The target is an S26 family signal peptidase from Actinomycetes.

Target sequence: MRAALLPWQRVRVSGPSMVPTLHDGDLVIVRHGARVRPGDVVLARFRDMPDRAVLKRVSRREGDGWWLASDNPGAGGDSGSHGVADVQARVVLRVSRWWLRRVR

Starting minibinder: QKLNKAEMKQYKRILKNKKFQANAKNADEDDKQHFRDLRKKDYDQYKAEMLNFGRLVLGIDSPELGGTLIADA

The predicted pose of the binder on its target:
């Protein structure tokens, strides 16, 4: 079975820019090649830093790419700073951590 | 694409797993519809995708899945 035939990928969130939607350390499942619409949360790469995968919310299509926003208003690091992004995948699920409901 | 005996056993265990069921319930409706359509169109591929998806949800390591990608947010 080739991994390339399976569009699902697990992604760990690093940083606070999607709070309250996603928090640092959250795990999400994304679907590669999924159709993307404004309002979706996506795995993407800004064209000015193509080596860094990001998770952001789609604001609009922008030419042949996308304009992305952080859900956390104070965080930055979105298209306002970086311009156009290329979307790779759409977030389809945030993995529940209910088994970690200890008092900590 | 057919699952081998070990994969089929794991597939069945995943479907009964309560953590998987709780997370799968919250999947996007477009993705639930994808699985419903796939089950009708190509049952062998459905089982392969469901096994892969279930492994990712449950954090089960697999050589064919690769590691967890870290993304800045």
């Amino acid at each position: 079975m080739r991994a390339a035939l399976l569009p699902w990928q697990r992604v760990r969130v690093s940083g606070p820019s999607m709070v309250p939607t996603l928090h640092d350390g959250d795990l999400v499942i994304v679907r590669h090649g999924a159709r993307v619409r404004p309002g979706d949360v996506v795995l993407a790469r800004f064209r000015d830093m193509p080596d860094r995968a990001v998770l952001k919310r789609v604001s609009r299509r922008e030419g042949d790419g996308w304009w992305l926003a952080s859900d956390n208003p104070g965080a930055g690091g979105d298209s306002g700073s970086h311009g156009v992004a290329d979307v790779q995948a759409r977030v389809v699920l945030r993995v529940s951590r209910w088994w970690l409901r200890r008092v900590r | 694409q057919k699952l081998n005996k070990a994969e089929m056993k794991q597939y069945k265990r995943i479907l009964k797993n309560k953590k998987f069921q709780a997370n799968a319930k919250n999947a996007d409706e477009d993705d639930k519809q994808h699985f419903r359509d796939l089950r009708k169109k190509d049952y062998d591929q459905y089982k392969a995708e469901m096994l892969n998806f279930g492994r990712l949800v449950l954090g089960i390591d697999s050589p064919e899945l690769g590691g967890t990608l870290i993304a800045d947010a």

Every structure and every effect on binding described here is a computed estimate, plausible but not measured.

Round 1 makes the mutation F35V in the binder's third helix, and binding to the target is presumably enhanced. The phenylalanine rests against the target's W8, which the smaller valine only grazes. Elsewhere, binder D30 gains salt bridges to target R31 and R90, and binder Q45 hydrogen bonds to the backbone of target L5, while binder D31 and E49 lose contacts with W8. Removing the bulky ring may let the helices settle differently against the target. F35V becomes the template, the design on which further mutations are made.

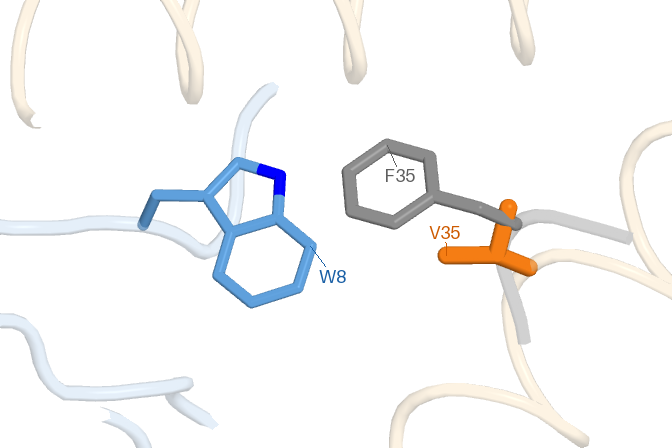
F35V beside target W8, with the old side chain in gray, the new one in orange and the target in blue. Here and below, any dashes link polar atoms that lie close in one sampled model; the text counts only contacts that most of the models share.

Round 2 tries L69D in the binder's strand, and the predicted binding outlook is neutral. The leucine lies against target Q9, V11 and L43 and pairs its backbone with R10 and R12. Aspartate gives up that packing and the backbone bond to R10, but keeps the one to R12 and adds a hydrogen bond to Q9. Together with a new contact between binder V57 and target L93, this may offset the loss. The template keeps L69.

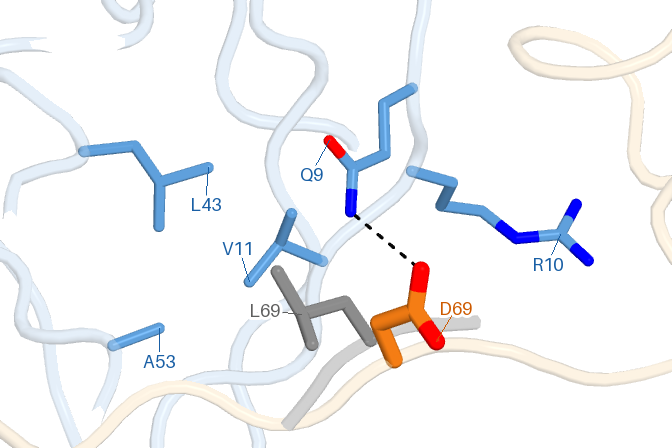
L69D with target Q9, R10, V11, L43 and A53.

Round 3 introduces D30S in the third helix, after which predicted affinity is reduced. The aspartate forms salt bridges with target R31, R35 and R90, whereas serine manages only a hydrogen bond to R90. A neutral hydroxyl is probably a poor substitute for a negative charge beside so many arginines. D30 stays.

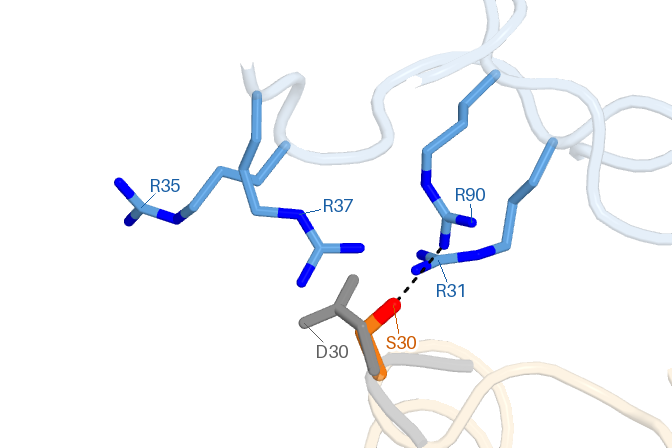
D30S with target R31, R35, R37 and R90.

Round 4 combines I70Q in the strand with A73L at the binder's C-terminus, and the modelled affinity of I70Q/A73L comes out behind the template's. A73 makes backbone hydrogen bonds with target S14 and S17 and nestles against M18. The leucine instead meets target M49, R52, G77 and H82 in a shifted pose, where binder T68 and L69 lose their hold on target R10. Binder Q70 settles against S14, which the isoleucine only brushes. Leucine may be too large for the terminal site, though the two mutations cannot be judged separately. Neither is kept.

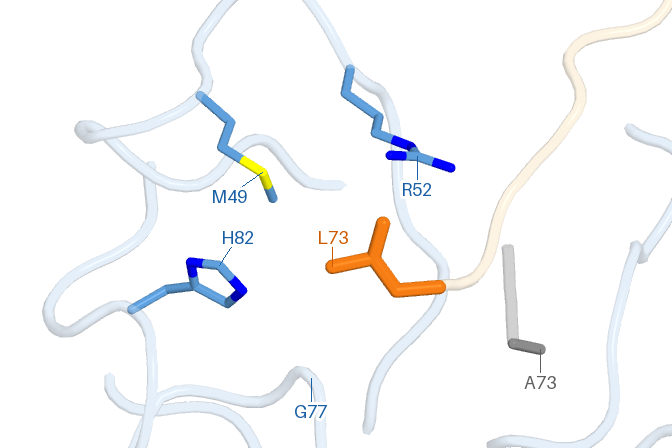
A73L with target M49, R52, G77 and H82, the old binder overlaid on the new pose.

Round 5 pairs L56P in the fourth helix with L65I in a loop. All told, L56P/L65I is predicted to bind far more weakly. In the template, L56 sits against target W8, Q9 and I29, while L65 has no consistent contact. The variant cannot be placed reliably on the target, so there are no new contacts to read. Proline lacks the backbone NH that a helix uses for hydrogen bonding, making it the likelier culprit, but it is not tested alone. Both are dropped.

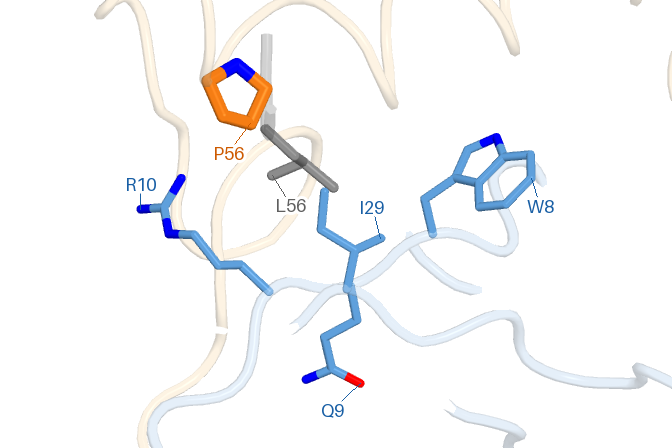
L56P with target W8, Q9, R10 and I29, the variant overlaid on the template's pose.

Round 6 tests L56E, which seems to diminish predicted affinity sharply. Glutamate still touches target W8 and adds hydrogen bonds with R10, but it loses the leucine's packing against Q9 and I29. Farther away, binder D28 and D30 lose salt bridges to target arginines, and new contacts from binder N52, V57 and L69 apparently do not compensate. The cost may lie in stripping water from a charged group at a largely nonpolar spot. The template is unchanged.

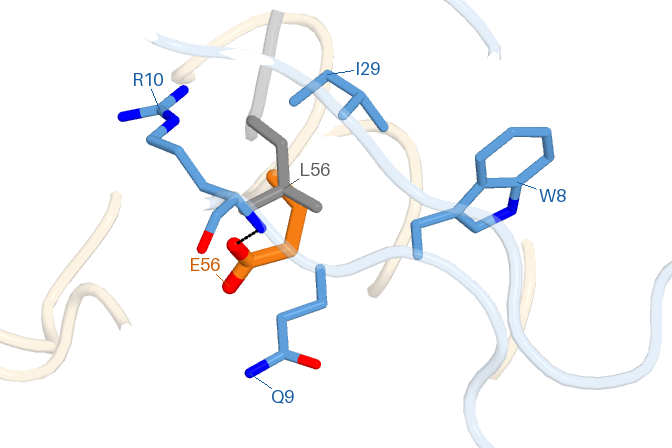
L56E with target W8, Q9, R10 and I29.

Round 7 applies K19E/L56A, in the second and fourth helices, and binding is expected to be enhanced. Binder residue 19 trades a hydrogen bond to the backbone of target S96 for contact with W99, while binder N23 takes up bonding to S96 and leans on target V95 and S96. A56 sheds the leucine's packing and hydrogen bonds to target R10 through its backbone, without bringing a charge to that spot. Binder D28 and D30 again lose salt bridges, so such losses alone are unlikely to explain round 6. Neither mutation can claim the gain individually, and both enter the template.

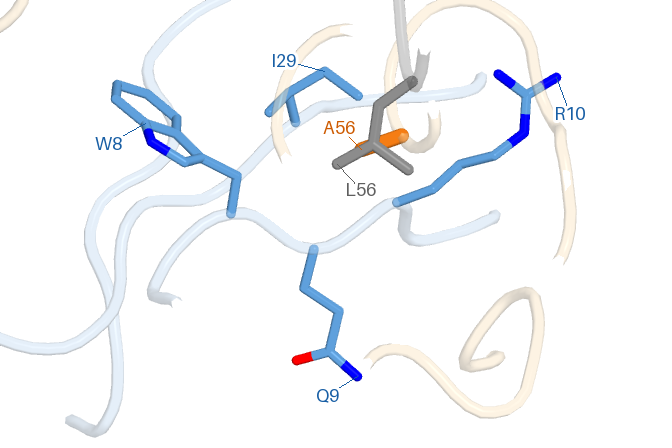
L56A with target W8, Q9, R10 and I29.

Round 8 places E49L in the fourth helix, and the computed binding outlook is strongly negative. The glutamate lies against target P7 and hydrogen bonds to W8. Leucine can touch W8, but its side chain cannot form that bond. The pose shifts, bringing binder H34 against P7 and W8 and pulling binder N23 away from target V95 and S96. A directional polar contact may fix the helix in a way that nonpolar contact alone does not. E49 is retained.

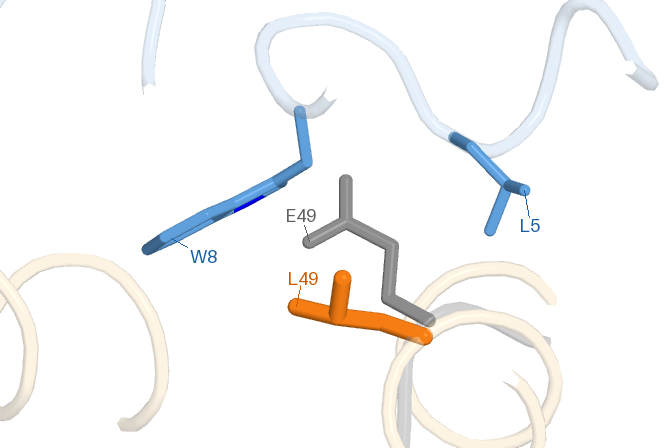
E49L with target L5 and W8, the old binder overlaid on the new pose.

Round 9 makes D72N in the strand, after which predicted affinity is essentially unchanged. Asparagine loses the salt bridge to target R52 but preserves the backbone pairing with A53 and L55, and binder K18 picks up a contact with target W98. This suggests that the backbone matters more here than the charge. The template keeps D72.

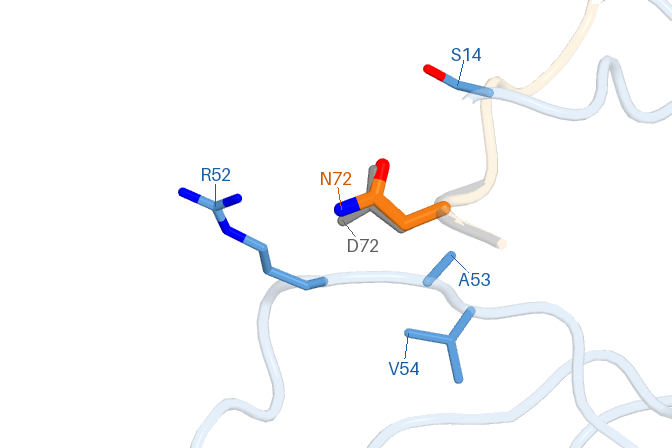
D72N with target S14, R52, A53 and V54.

Round 10 tries N26M/I70Y, in the second helix and the strand, and its modelled affinity comes out even with the template's. Methionine, like asparagine, hardly reaches target V92 and L93. Tyrosine lies against target R12, whereas isoleucine only skims R12, S14 and A53. Aromatic rings often sit well against arginine, but the pair shows no net benefit and is not carried forward.

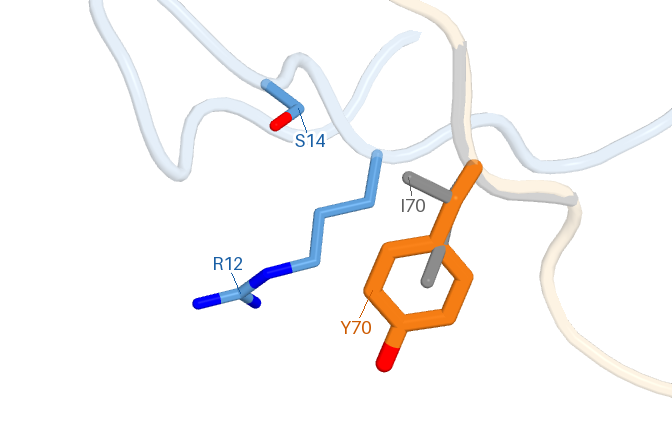
I70Y with target R12 and S14.

Round 11 introduces D31A in the third helix, and on balance the variant is predicted to bind more strongly. Alanine gives up the aspartate's salt bridges to target R31 and R90 while staying in contact with W8 and V92. Binder D28 now also presses against V92, and binder H34 against W8. A small, helix-favoring, nonpolar residue probably suits this spot better than a carboxylate, even one with charged partners nearby. D31A joins the template.

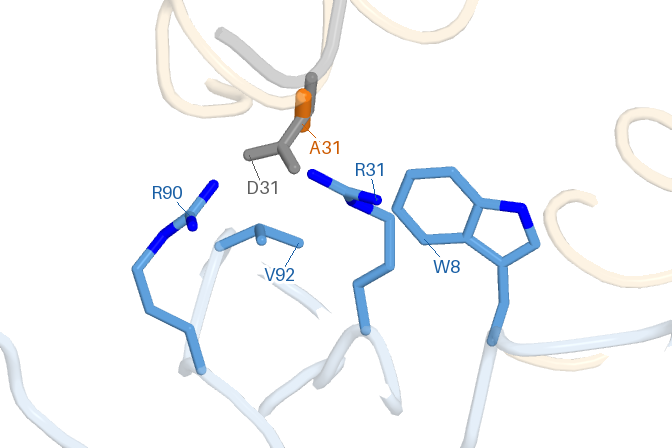
D31A with target W8, R31, R90 and V92.

Round 12 tests N26Y in the second helix, which seems to leave predicted affinity intact. Even this large ring makes only glancing contact with target V92 and L93, as asparagine does, although binder A56 gains a contact with target I29. Taken with the methionine in round 10, this suggests a tolerant position at the rim of the interface. N26 remains.

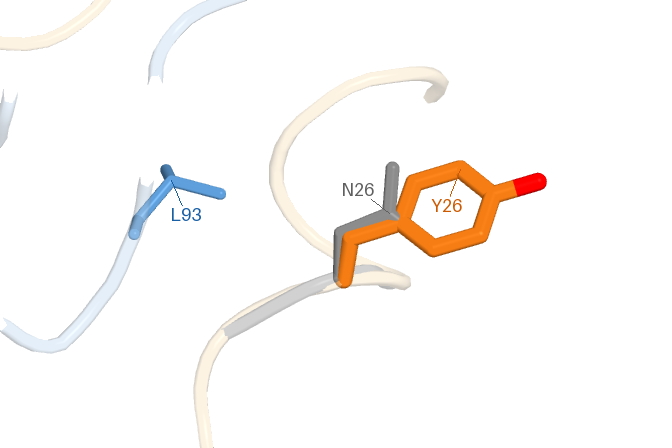
N26Y beside target L93.

Round 13 applies I70E in the strand, and binding is presumably maintained. Glutamate replaces the isoleucine's faint contacts with packing and a salt bridge to target R12. If the pair is exposed, competition from water could explain why a seemingly attractive interaction earns so little. The template keeps I70.

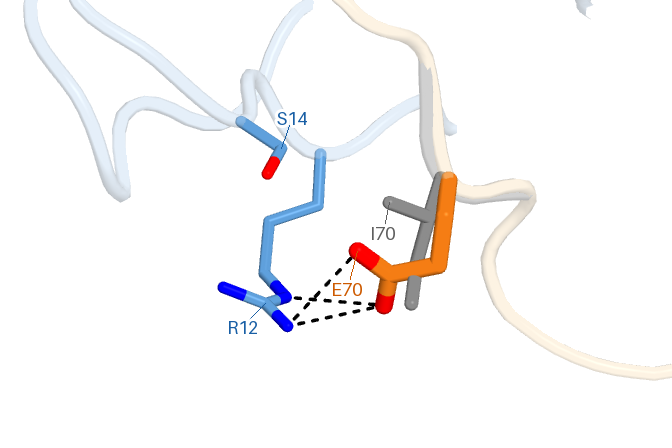
I70E with target R12 and S14.

Round 14 puts H34W in the third helix, and the predicted binding outlook is far worse. Tryptophan touches the same target residues as histidine, W8 and R31. Binder Q45 loses its hydrogen bond to the backbone of target L5 and binder A56 leaves target Q9, while binder E49 gains a backbone hydrogen bond to W8. The larger ring may disturb the neighboring helix, but these modest changes do not explain so large a drop. H34 stays.

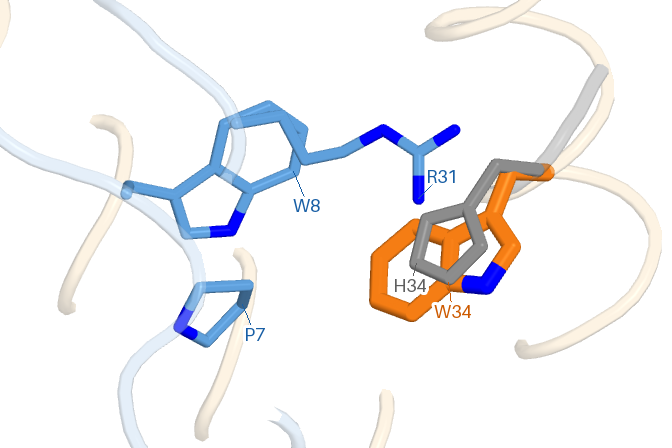
H34W with target P7, W8 and R31.

Round 15 makes E19K/N23Q in the second helix, after which computed affinity is about the same. Restoring lysine exchanges the salt bridge that E19 now makes with target R97 for contact with W98. Glutamine keeps the asparagine's contacts with target V95 and the S96 backbone, adding packing and further hydrogen bonding at S96. The mutations may offset each other, or each may matter little. Neither is adopted.

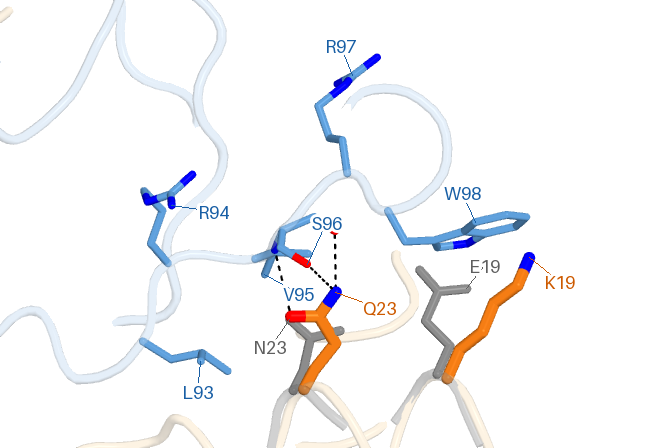
E19K/N23Q with target L93, R94, V95, S96, R97 and W98.

Round 16 tries A56L/D72E, in the fourth helix and the strand, and its predicted affinity comes out level with the template's. Leucine keeps the alanine's contacts and adds packing against target W8 and R10. Glutamate preserves both the salt bridge to target R52 and the backbone pairing. Elsewhere, binder D30 regains target R90, binder N23 leaves target V95, and the hydrogen bonds around W8 rearrange. Each mutation from round 7 has now been reversed without clear cost, but only alongside another change, so the source of that gain stays unresolved. The template stands.

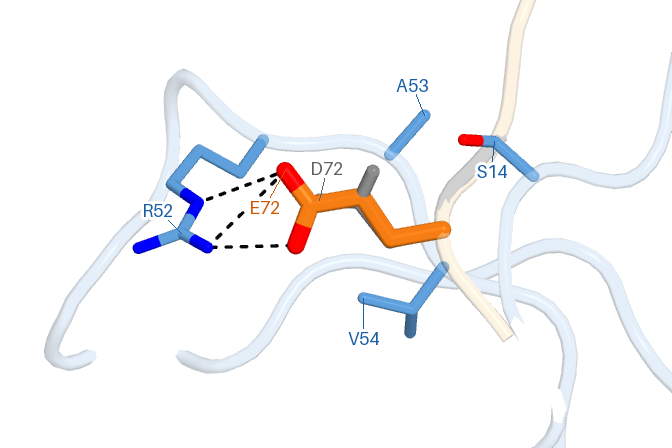
D72E with target S14, R52, A53 and V54.

The best design overall is the template from round 11, which carries K19E/D31A/F35V/L56A. It is predicted to bind far better than the start, with a confidently modelled interface.

Its sequence: QKLNKAEMKQYKRILKNKEFQANAKNADEDAKQHVRDLRKKDYDQYKAEMLNFGRAVLGIDSPELGGTLIADA

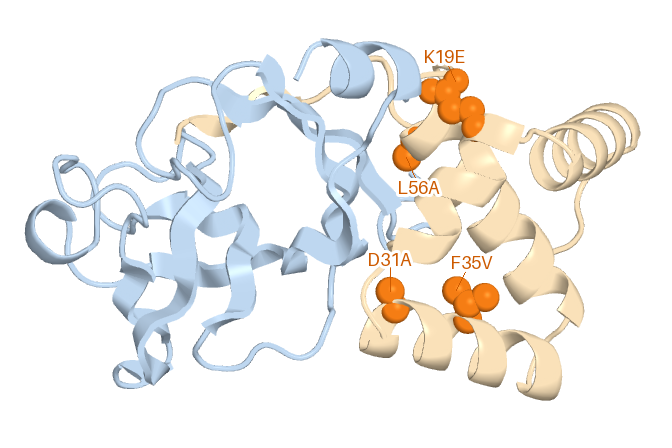
The whole final complex, with the target in pale blue, the binder in pale orange and the side chains of K19E/D31A/F35V/L56A as orange spheres.

The predictions favor a binder that pairs a strand with the target and gathers its helices around target W8. Binder L69, A71, D72 and A73 supply the backbone pairing, with target R10, R12, S14 and S17 along one stretch and A53 and L55 along another. Side chains are fairly free here: binder position 69 accepts aspartate, 70 accepts glutamate and 72 accepts asparagine. A small alanine appears the safer choice at 73.

Around target W8, the predictions are more demanding. They favor small nonpolar residues at binder positions 31 and 35, histidine over tryptophan at 34, a hydrogen-bonding glutamate at 49, and alanine or leucine at 56. Binder F53, never varied, adds aromatic packing against target W8, I29 and L93. Toward the edge, binder D28 and N23 hydrogen bond to the target's backbone, and an acidic residue at binder position 30 suits the nearby target arginines.

The changes to avoid are extra bulk at binder positions 34 and 35, a negative charge at 31 or 56, probably proline at 56, and loss of the carboxylate at 30 or 49. Enlarging residue 26 or adding a salt bridge at 70 brings no predicted gain.